Client: The target is a nitroreductase from Pseudomonadota: MGSGKMDEVRATDFAKDEFKALPDLVKEELEKHRRLYLSDPAAAHMWDPIAIGTPGGPVTCLLLHHKGRKSGEWRNTALQYYRFNGDILIVASRGGTEEPPVWSLNLEANPECRIQVGANGSEATARVITGEERKPYWDFISTEQPAQAEYQARCQREIPIIALDLPEGVTL

The starting binder is a nanobody, numbered sequentially along its chain: QVQLVESGGALVQPGGSLRLSCAASGFTVSDYAMRWYRQAPGKEREWVAGMSFYGGLTSYEDSVKGRFTISRDDARNTVYLQMNSLKPEDTAVYYCNVLIEGQYWGQGTQVTVSS

Folding the sequences together gives this model.
């Protein structure tokens, strides 16, 4: 069973009594989705996170290819994404832990990345949404995925919203 | 080998009730999130309901919330969809679904709501 790239969602989002051994089960579910994205990206695009404790039904997910900041090796991570104001957005919540997800640290060190949205891929450049611009993005995201507001309430860090800028003329 | 077999679909009048069954083999239903989808003629398959592998968390598409209930019987390795207050727009083929190494679907069971 794969590991390594599955640190982005923390198991403490589940009720402890209902989800004994949850960290391993959550990691396994995320790894299964990541592998599906590699083998059948069209089938992986819509993914239902109820298996990891998030209600609301299937959500759109992308596969992010990011360069390890320590190793220099390419990694990939499947993530829910959002579309707002012409941007493709990912959220570095890691389930509300104080530690950011590894993929966000990798993008901070090297913002050049590649994404797959279903079967369609492109180079992209990561850009953090900051300042006064952030509020309407956060309001949209937290309405679309209420779990994000719960995650923000659990940590002191401001959870980054990251836009994935595509080359001119490219649409995903 | 993973198999899902739906049953219980029927012709019912508006306002009626049905219970669909999804008999699973090749895996244990309590180890995976289980889902119901439906597909009306000429439309794409759409998600209806889901249940976490612990069974404590359920989730429903807005148009069925309060009318449909997903449940399961671990001893029979079977998932159910109780459908109450049925409407003509609920007419569809209903599919059971699980994600293991890939997406697995049953053959579907036809529900028709018509006077």
């Amino acid at each position: 069973m794969g590991s390594g790239k599955m640190d982005e969602v923390r198991a403490t989002d589940f009720a402890k009594d209902e989800f004994k051994a949850l960290p391993d089960l959550v990691k396994e579910e995320l790894e299964k989705h990541r592998r599906l994205y590699l083998s059948d990206p069209a089938a992986a695009h819509m993914w239902d996170p109820i298996a990891i404790g998030t209600p609301g039904g299937p959500v759109t997910c992308l596969l992010l290819h990011h360069k390890g900041r320590k190793s220099g090796e390419w990694r990939n991570t499947a993530l829910q994404y959002y579309r707002f104001n012409g941007d493709i957005l990912i959220v570095a919540s890691r389930g509300g832990t104080e530690e950011p997800p590894v993929w966000s640290l990798n993008l901070e060190a090297n913002p050049e990345c590649r994404i797959q949205v279903g079967a369609n891929g492109s180079e992209a450049t990561a850009r953090v949404i900051t300042g006064e611009e952030r509020k309407p993005y956060w309001d949209f995201i937290s309405t679309e995925q209420p779990a994000q507001a719960e995650y923000q309430a659990r940590c002191q860090r401001e959870i980054p919203i990251i836009a994935l800028d595509l080359p001119e003329g490219v649409t995903l | 080998q993973v198999q899902l077999v739906e049953s219980g679909g029927a012709l019912v009048q508006p306002g009626g009730s049905l219970r669909l069954s999804c008999a699973a083999s090749g895996f244990t239903v309590s180890d995976y999130a289980m889902r119901w989808y439906r597909q009306a003629p000429g439309k794409e398959r759409e998600w209806v309901a889901g249940m976490s592998f612990y069974g404590g968390l359920t989730s429903y598409e807005d148009s069925v919330k309060g009318r449909f209930t997903i449940s399961r019987d671990d001893a029979r390795n079977t998932v159910y969809l109780q459908m109450n207050s049925l409407k003509p727009e609920d007419t569809a083929v209903y599919y059971c679904n699980v994600l293991i190494e890939g997406q697995y679907w049953g053959q579907g069971t036809q529900v028709t709501v018509s006077s």

Consultant: Every structure and binding outcome here is computed rather than measured.

Client: The binder's Q103, in CDR3, only grazes target L36 and A43. Would the Q103Y variant be predicted to bind less well than the starting design?

Consultant: No, far better, and it becomes the working design. The tyrosine packs against L36 and A43 and hydrogen-bonds to the backbone of target M46. Its ring probably covers this nonpolar patch better than glutamine, outweighing a lost hydrogen bond from binder R35 to the backbone of target D48.

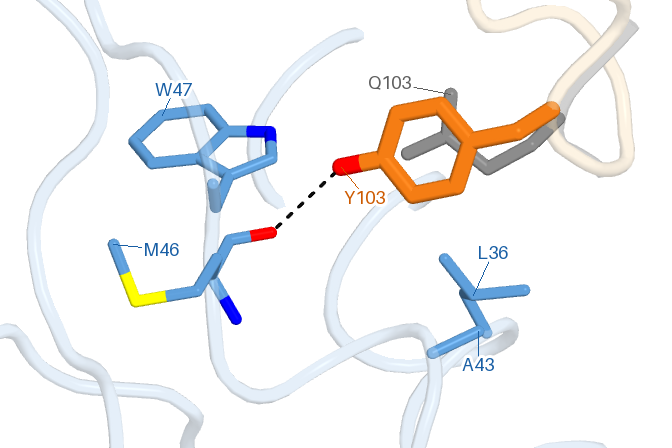
Q103Y beside target L36, A43, M46 and W47, with the old side chain gray, the new one orange and target residues blue. Only one of the repeated predictions is pictured each time, with dashes for its possible hydrogen bonds; a bond that most other predictions lack is treated as absent in the text.

Client: Binder G55, in CDR2, has no consistent target contact. Is predicted binding better with G55R?

Consultant: No, worse, so we keep glycine. The arginine finds no lasting partner either, and the contacts don't explain the loss.

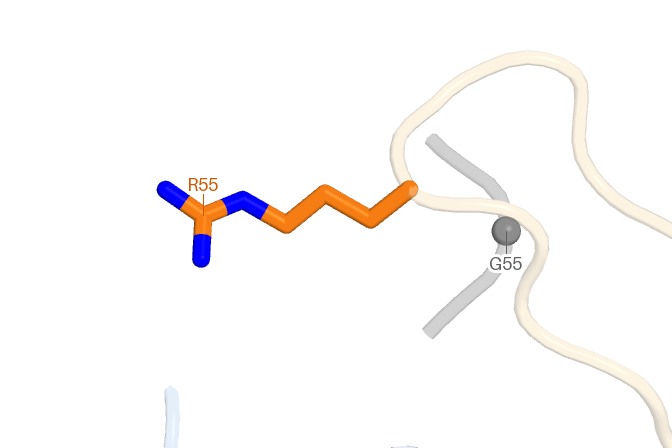
G55R, with no target residue close enough to draw.

Client: Say we engineer F53H/G102R into the binder. F53 in CDR2 rests on target L25 and E29, and G102 in CDR3 brushes target L36. Predicted gain, loss or no real change?

Consultant: A gain, and both mutations join the working design. H53 lies against target E29 and A51, while R102 still only brushes L36. A polar ring may suit the glutamate better, but neither mutation can be credited alone.

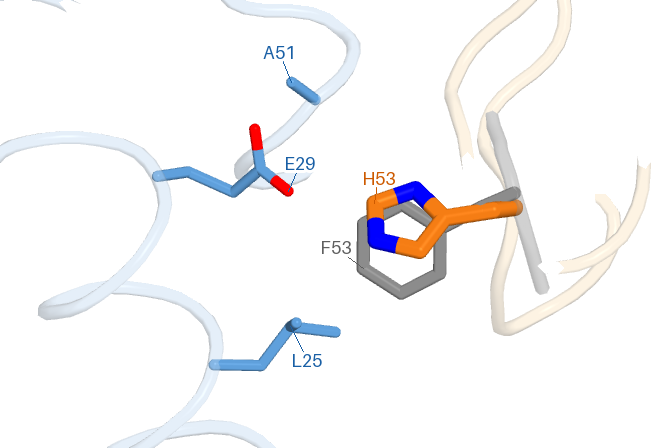
F53H with target L25, E29 and A51.

Client: Binder H53 sits on target E29 and A51, while S59 in CDR2 packs against target P55 and hydrogen-bonds to the backbone of target G56. Would H53F/S59L be expected to weaken binding?

Consultant: Yes, greatly, and no reliable pose emerges. Phenylalanine was accommodated at 53 earlier, so I suspect the leucine, which is bulkier than serine and lacks its hydroxyl.

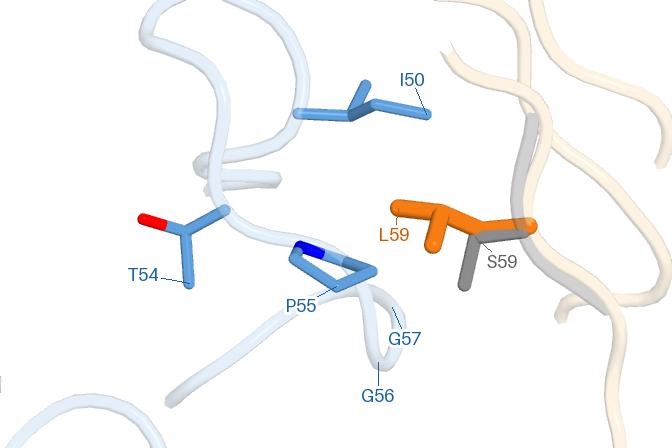
S59L laid onto the earlier pose, with target I50, P55, G56 and G57.

Client: Binder Y32, in CDR1, just reaches target K32. Does Y32R improve predicted binding?

Consultant: No, it worsens it. The arginine brings a positive charge close to that lysine, so repulsion is the likely cause.

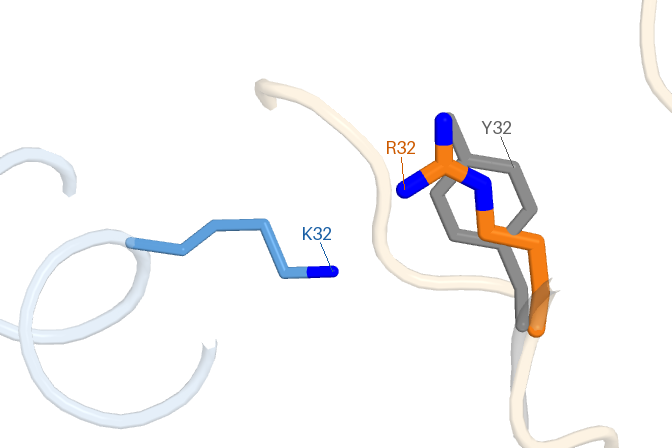
Y32R with target K32.

Client: Suppose we make G50P/L57A in CDR2. Binder G50 grazes target I50, and binder L57 lies against target I50 and G53. Gain, loss or little change in the prediction?

Consultant: A large loss, with no dependable pose. Proline may distort the backbone, and alanine offers little nonpolar surface, so either could be responsible.

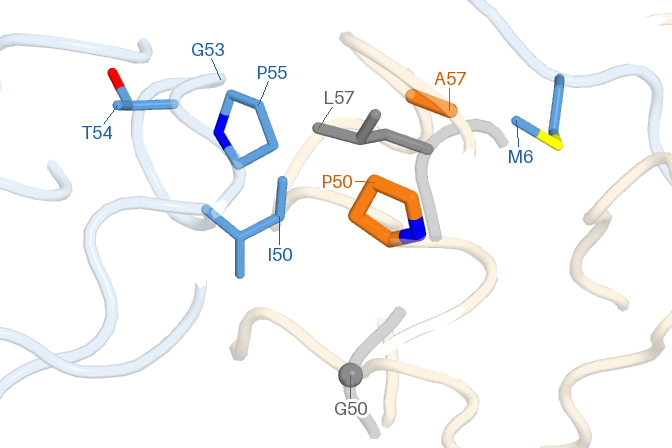
L57A and G50P with target I50, G53, T54 and P55.

Client: Binder Y54, in CDR2, leans on target L22 and L25. Would Y54I be predicted to bind less well?

Consultant: No, about as well, and the working design keeps tyrosine. Isoleucine retains the L25 contact, so a ring seems dispensable here. At target I50, binder S52 gains a backbone hydrogen bond while binder L57 loses its packing.

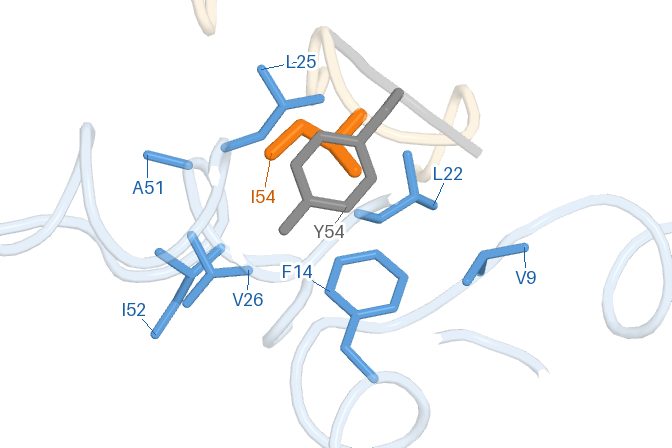
Y54I with target L22, L25, V26 and I52.

Client: Binder R35, in CDR1, packs against target D48 and forms a salt bridge with it. Binder G55 has no regular partner, and L57 touches target I50 and G53. Is modelled binding better with R35S/G55R/L57V?

Consultant: Yes, better, and all three are carried forward. S35 hardly reaches D48, and R55 still lacks a partner. V57 keeps I50 and G53 and adds target P55. Binder S52 gains a hydrogen bond to the I50 backbone, and binder Y54 trades target L22 for V26.

The shorter valine may let CDR2 settle more snugly, though no mutation is isolated. The salt bridge is evidently expendable in this combination.

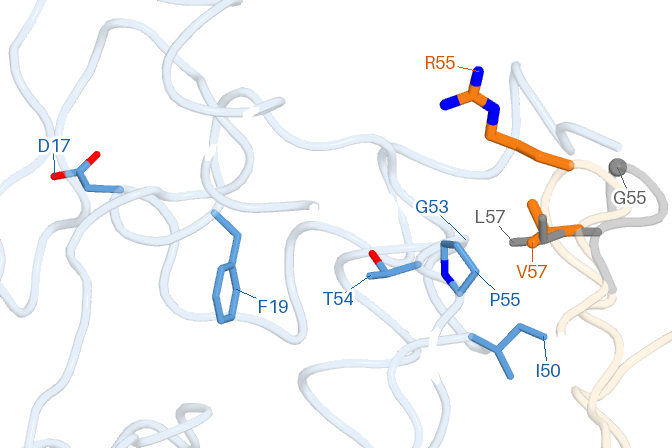
L57V and G55R with target I50, G53, T54 and P55.

Client: Say we introduce Y32W/T58I/S59N. Binder Y32 grazes target K32, T58 in CDR2 grazes target I50 and P55, and S59 holds target P55 and the G56 backbone. Is a gain, a loss or no real change expected?

Consultant: A large loss. W32 packs against K32, I58 only brushes I50, and N59 keeps P55 but loses the hydrogen bond to G56. Binder W47 slips off G56 and binder V57 off P55. Binder L99 picks up target L36 but loses its backbone hydrogen bond to K32. Disturbing the grip on the target's P55 loop is a plausible cause, though the mutations can't be separated.

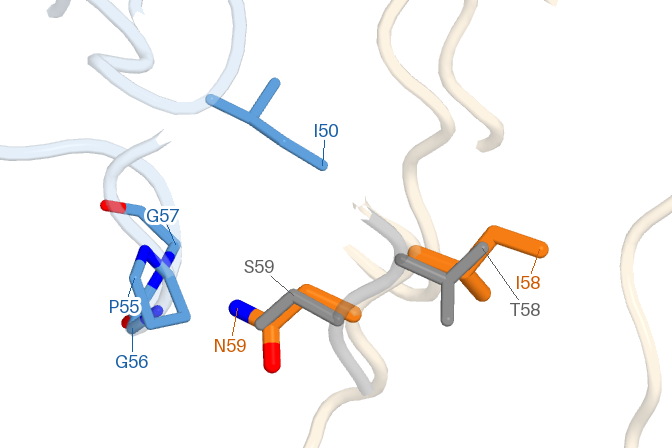
S59N and T58I with target I50, P55, G56 and G57.

Client: Binder V57 contacts target I50, G53 and P55, and binder Y103 covers target L36 and A43 while bonding to the M46 backbone. Would V57L/Y103D be predicted to bind less well?

Consultant: Yes, far less well. L57 keeps only G53, and D103 merely brushes A43. Binder H53 leaves target E29, and Y54 exchanges target V26 and I52 for L22. Leucine served at 57 before, so a small charged residue on the nonpolar patch is the likelier culprit.

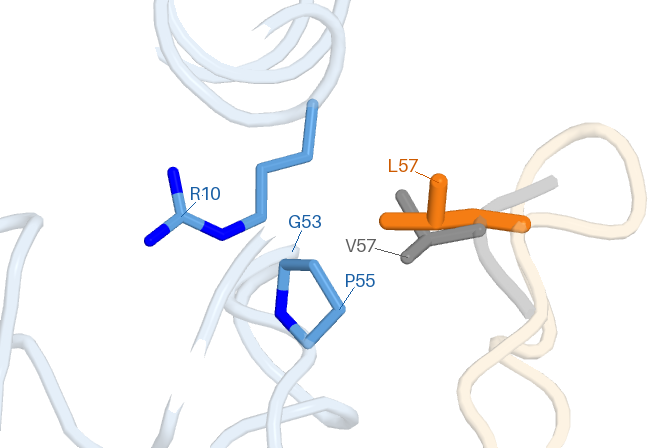
V57L with target R10, G53 and P55, the old binder laid onto the new pose.

Client: Binder S59 sits against target P55, bonded to the G56 backbone. Does S59F give better predicted binding?

Consultant: No, far worse, and the pose becomes uncertain. This lone mutation suggests that the site needs serine's small size, its hydroxyl or both, which fits the leucine and asparagine designs too.

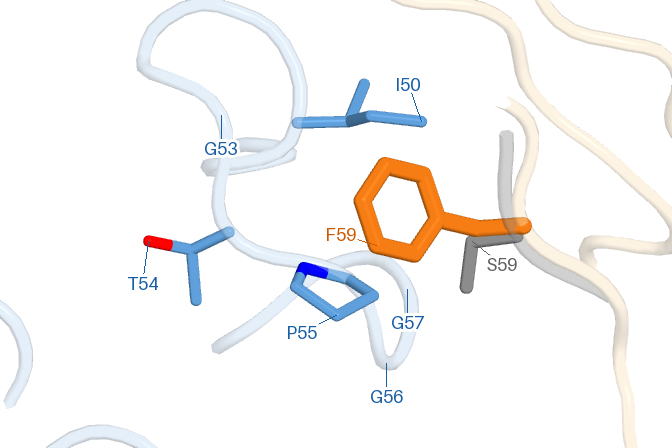
S59F laid onto the earlier pose, with target I50, P55, G56 and G57.

Client: Suppose we make Y103H, replacing the binder tyrosine that engages target L36, A43 and the M46 backbone. Predicted gain, loss or neither?

Consultant: A loss. Histidine only skims A43 and M46, probably being too short and polar to stand in for tyrosine. Binder L99 gains packing on L36 but gives up its backbone hydrogen bond to target K32.

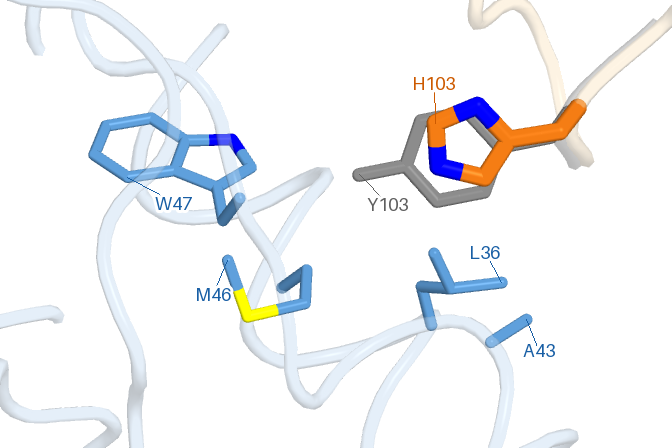
Y103H with target L36, A43, M46 and W47.

Client: Binder G50 lightly touches target I50. Would G50I be expected to bind less well?

Consultant: Yes, far less well, with no trustworthy pose. Together with the proline design, this suggests there is little room for a side chain here.

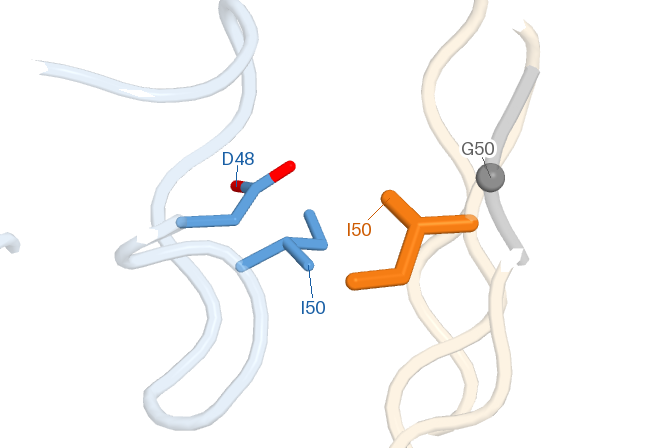
G50I with target D48 and I50.

Client: Binder Y32 makes only a glancing contact with target K32. Is binding predicted to improve with Y32N?

Consultant: No, it stays about the same, and so does the working design. Asparagine also just grazes the lysine, while binder L99 gains packing on target L36. The tyrosine ring apparently contributes little.

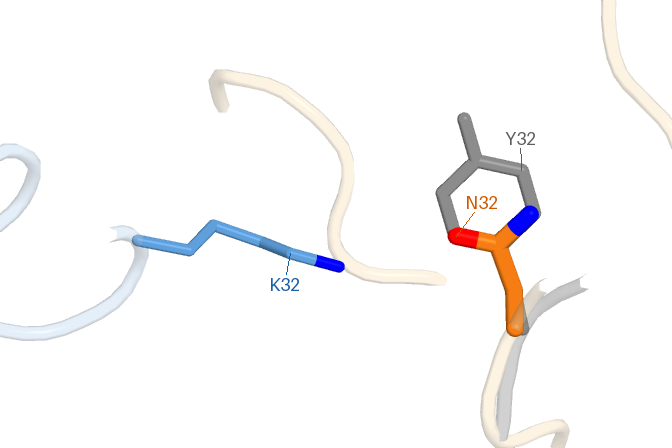
Y32N with target K32.

Client: Say we engineer in Y32S/R102N, where binder Y32 brushes target K32 and binder R102 brushes target L36. Gain, loss or no real change in modelled binding?

Consultant: No real change, so neither is kept. S32 has no persistent contact, and N102 still just skims L36. Both positions appear peripheral.

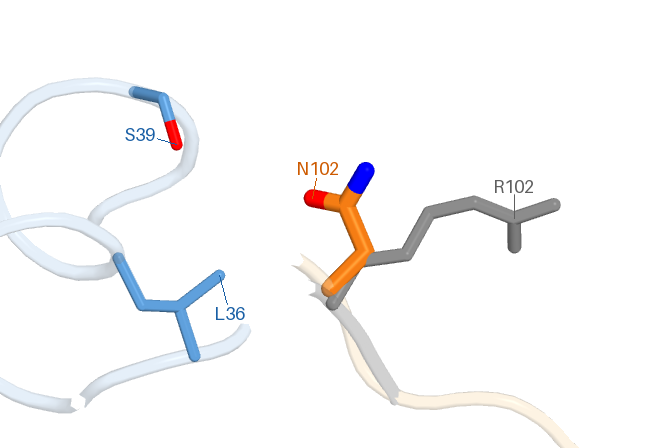
R102N with target L36 and S39.

Client: Which design comes out best, and what does this target want?

Consultant: The best carries R35S/F53H/G55R/L57V/G102R/Q103Y. It has a confidently modelled interface and is predicted to bind far better than the start: QVQLVESGGALVQPGGSLRLSCAASGFTVSDYAMSWYRQAPGKEREWVAGMSHYRGVTSYEDSVKGRFTISRDDARNTVYLQMNSLKPEDTAVYYCNVLIERYYWGQGTQVTVSS

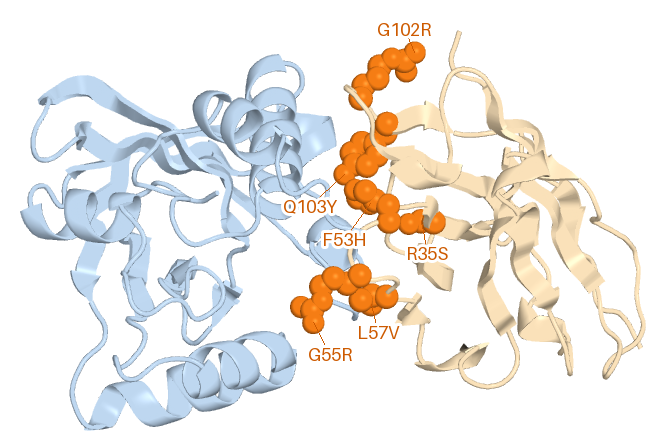
The final complex, with the target pale blue, the binder pale orange and side chains that differ from the start as orange spheres.

Consultant: The predictions favor tyrosine at binder 103, covering target L36 and A43 and bonding to the M46 backbone. They also favor a close fit along the target stretch from I50 to P58, with glycine at binder 50, compact nonpolar V57, and small S52 and S59 hydrogen-bonding to the target backbone. Binder A33 and framework W47 complete that surface.

In the best design, binder H53 hydrogen-bonds to target E29, and binder L99's backbone to target K32. Binder 54 takes a nonpolar side chain against target L25, while 32 and 102 accept small polar residues. The predictions argue against bulk at binder 50 or 59, shorter polar residues at 103, and a positive charge facing target K32.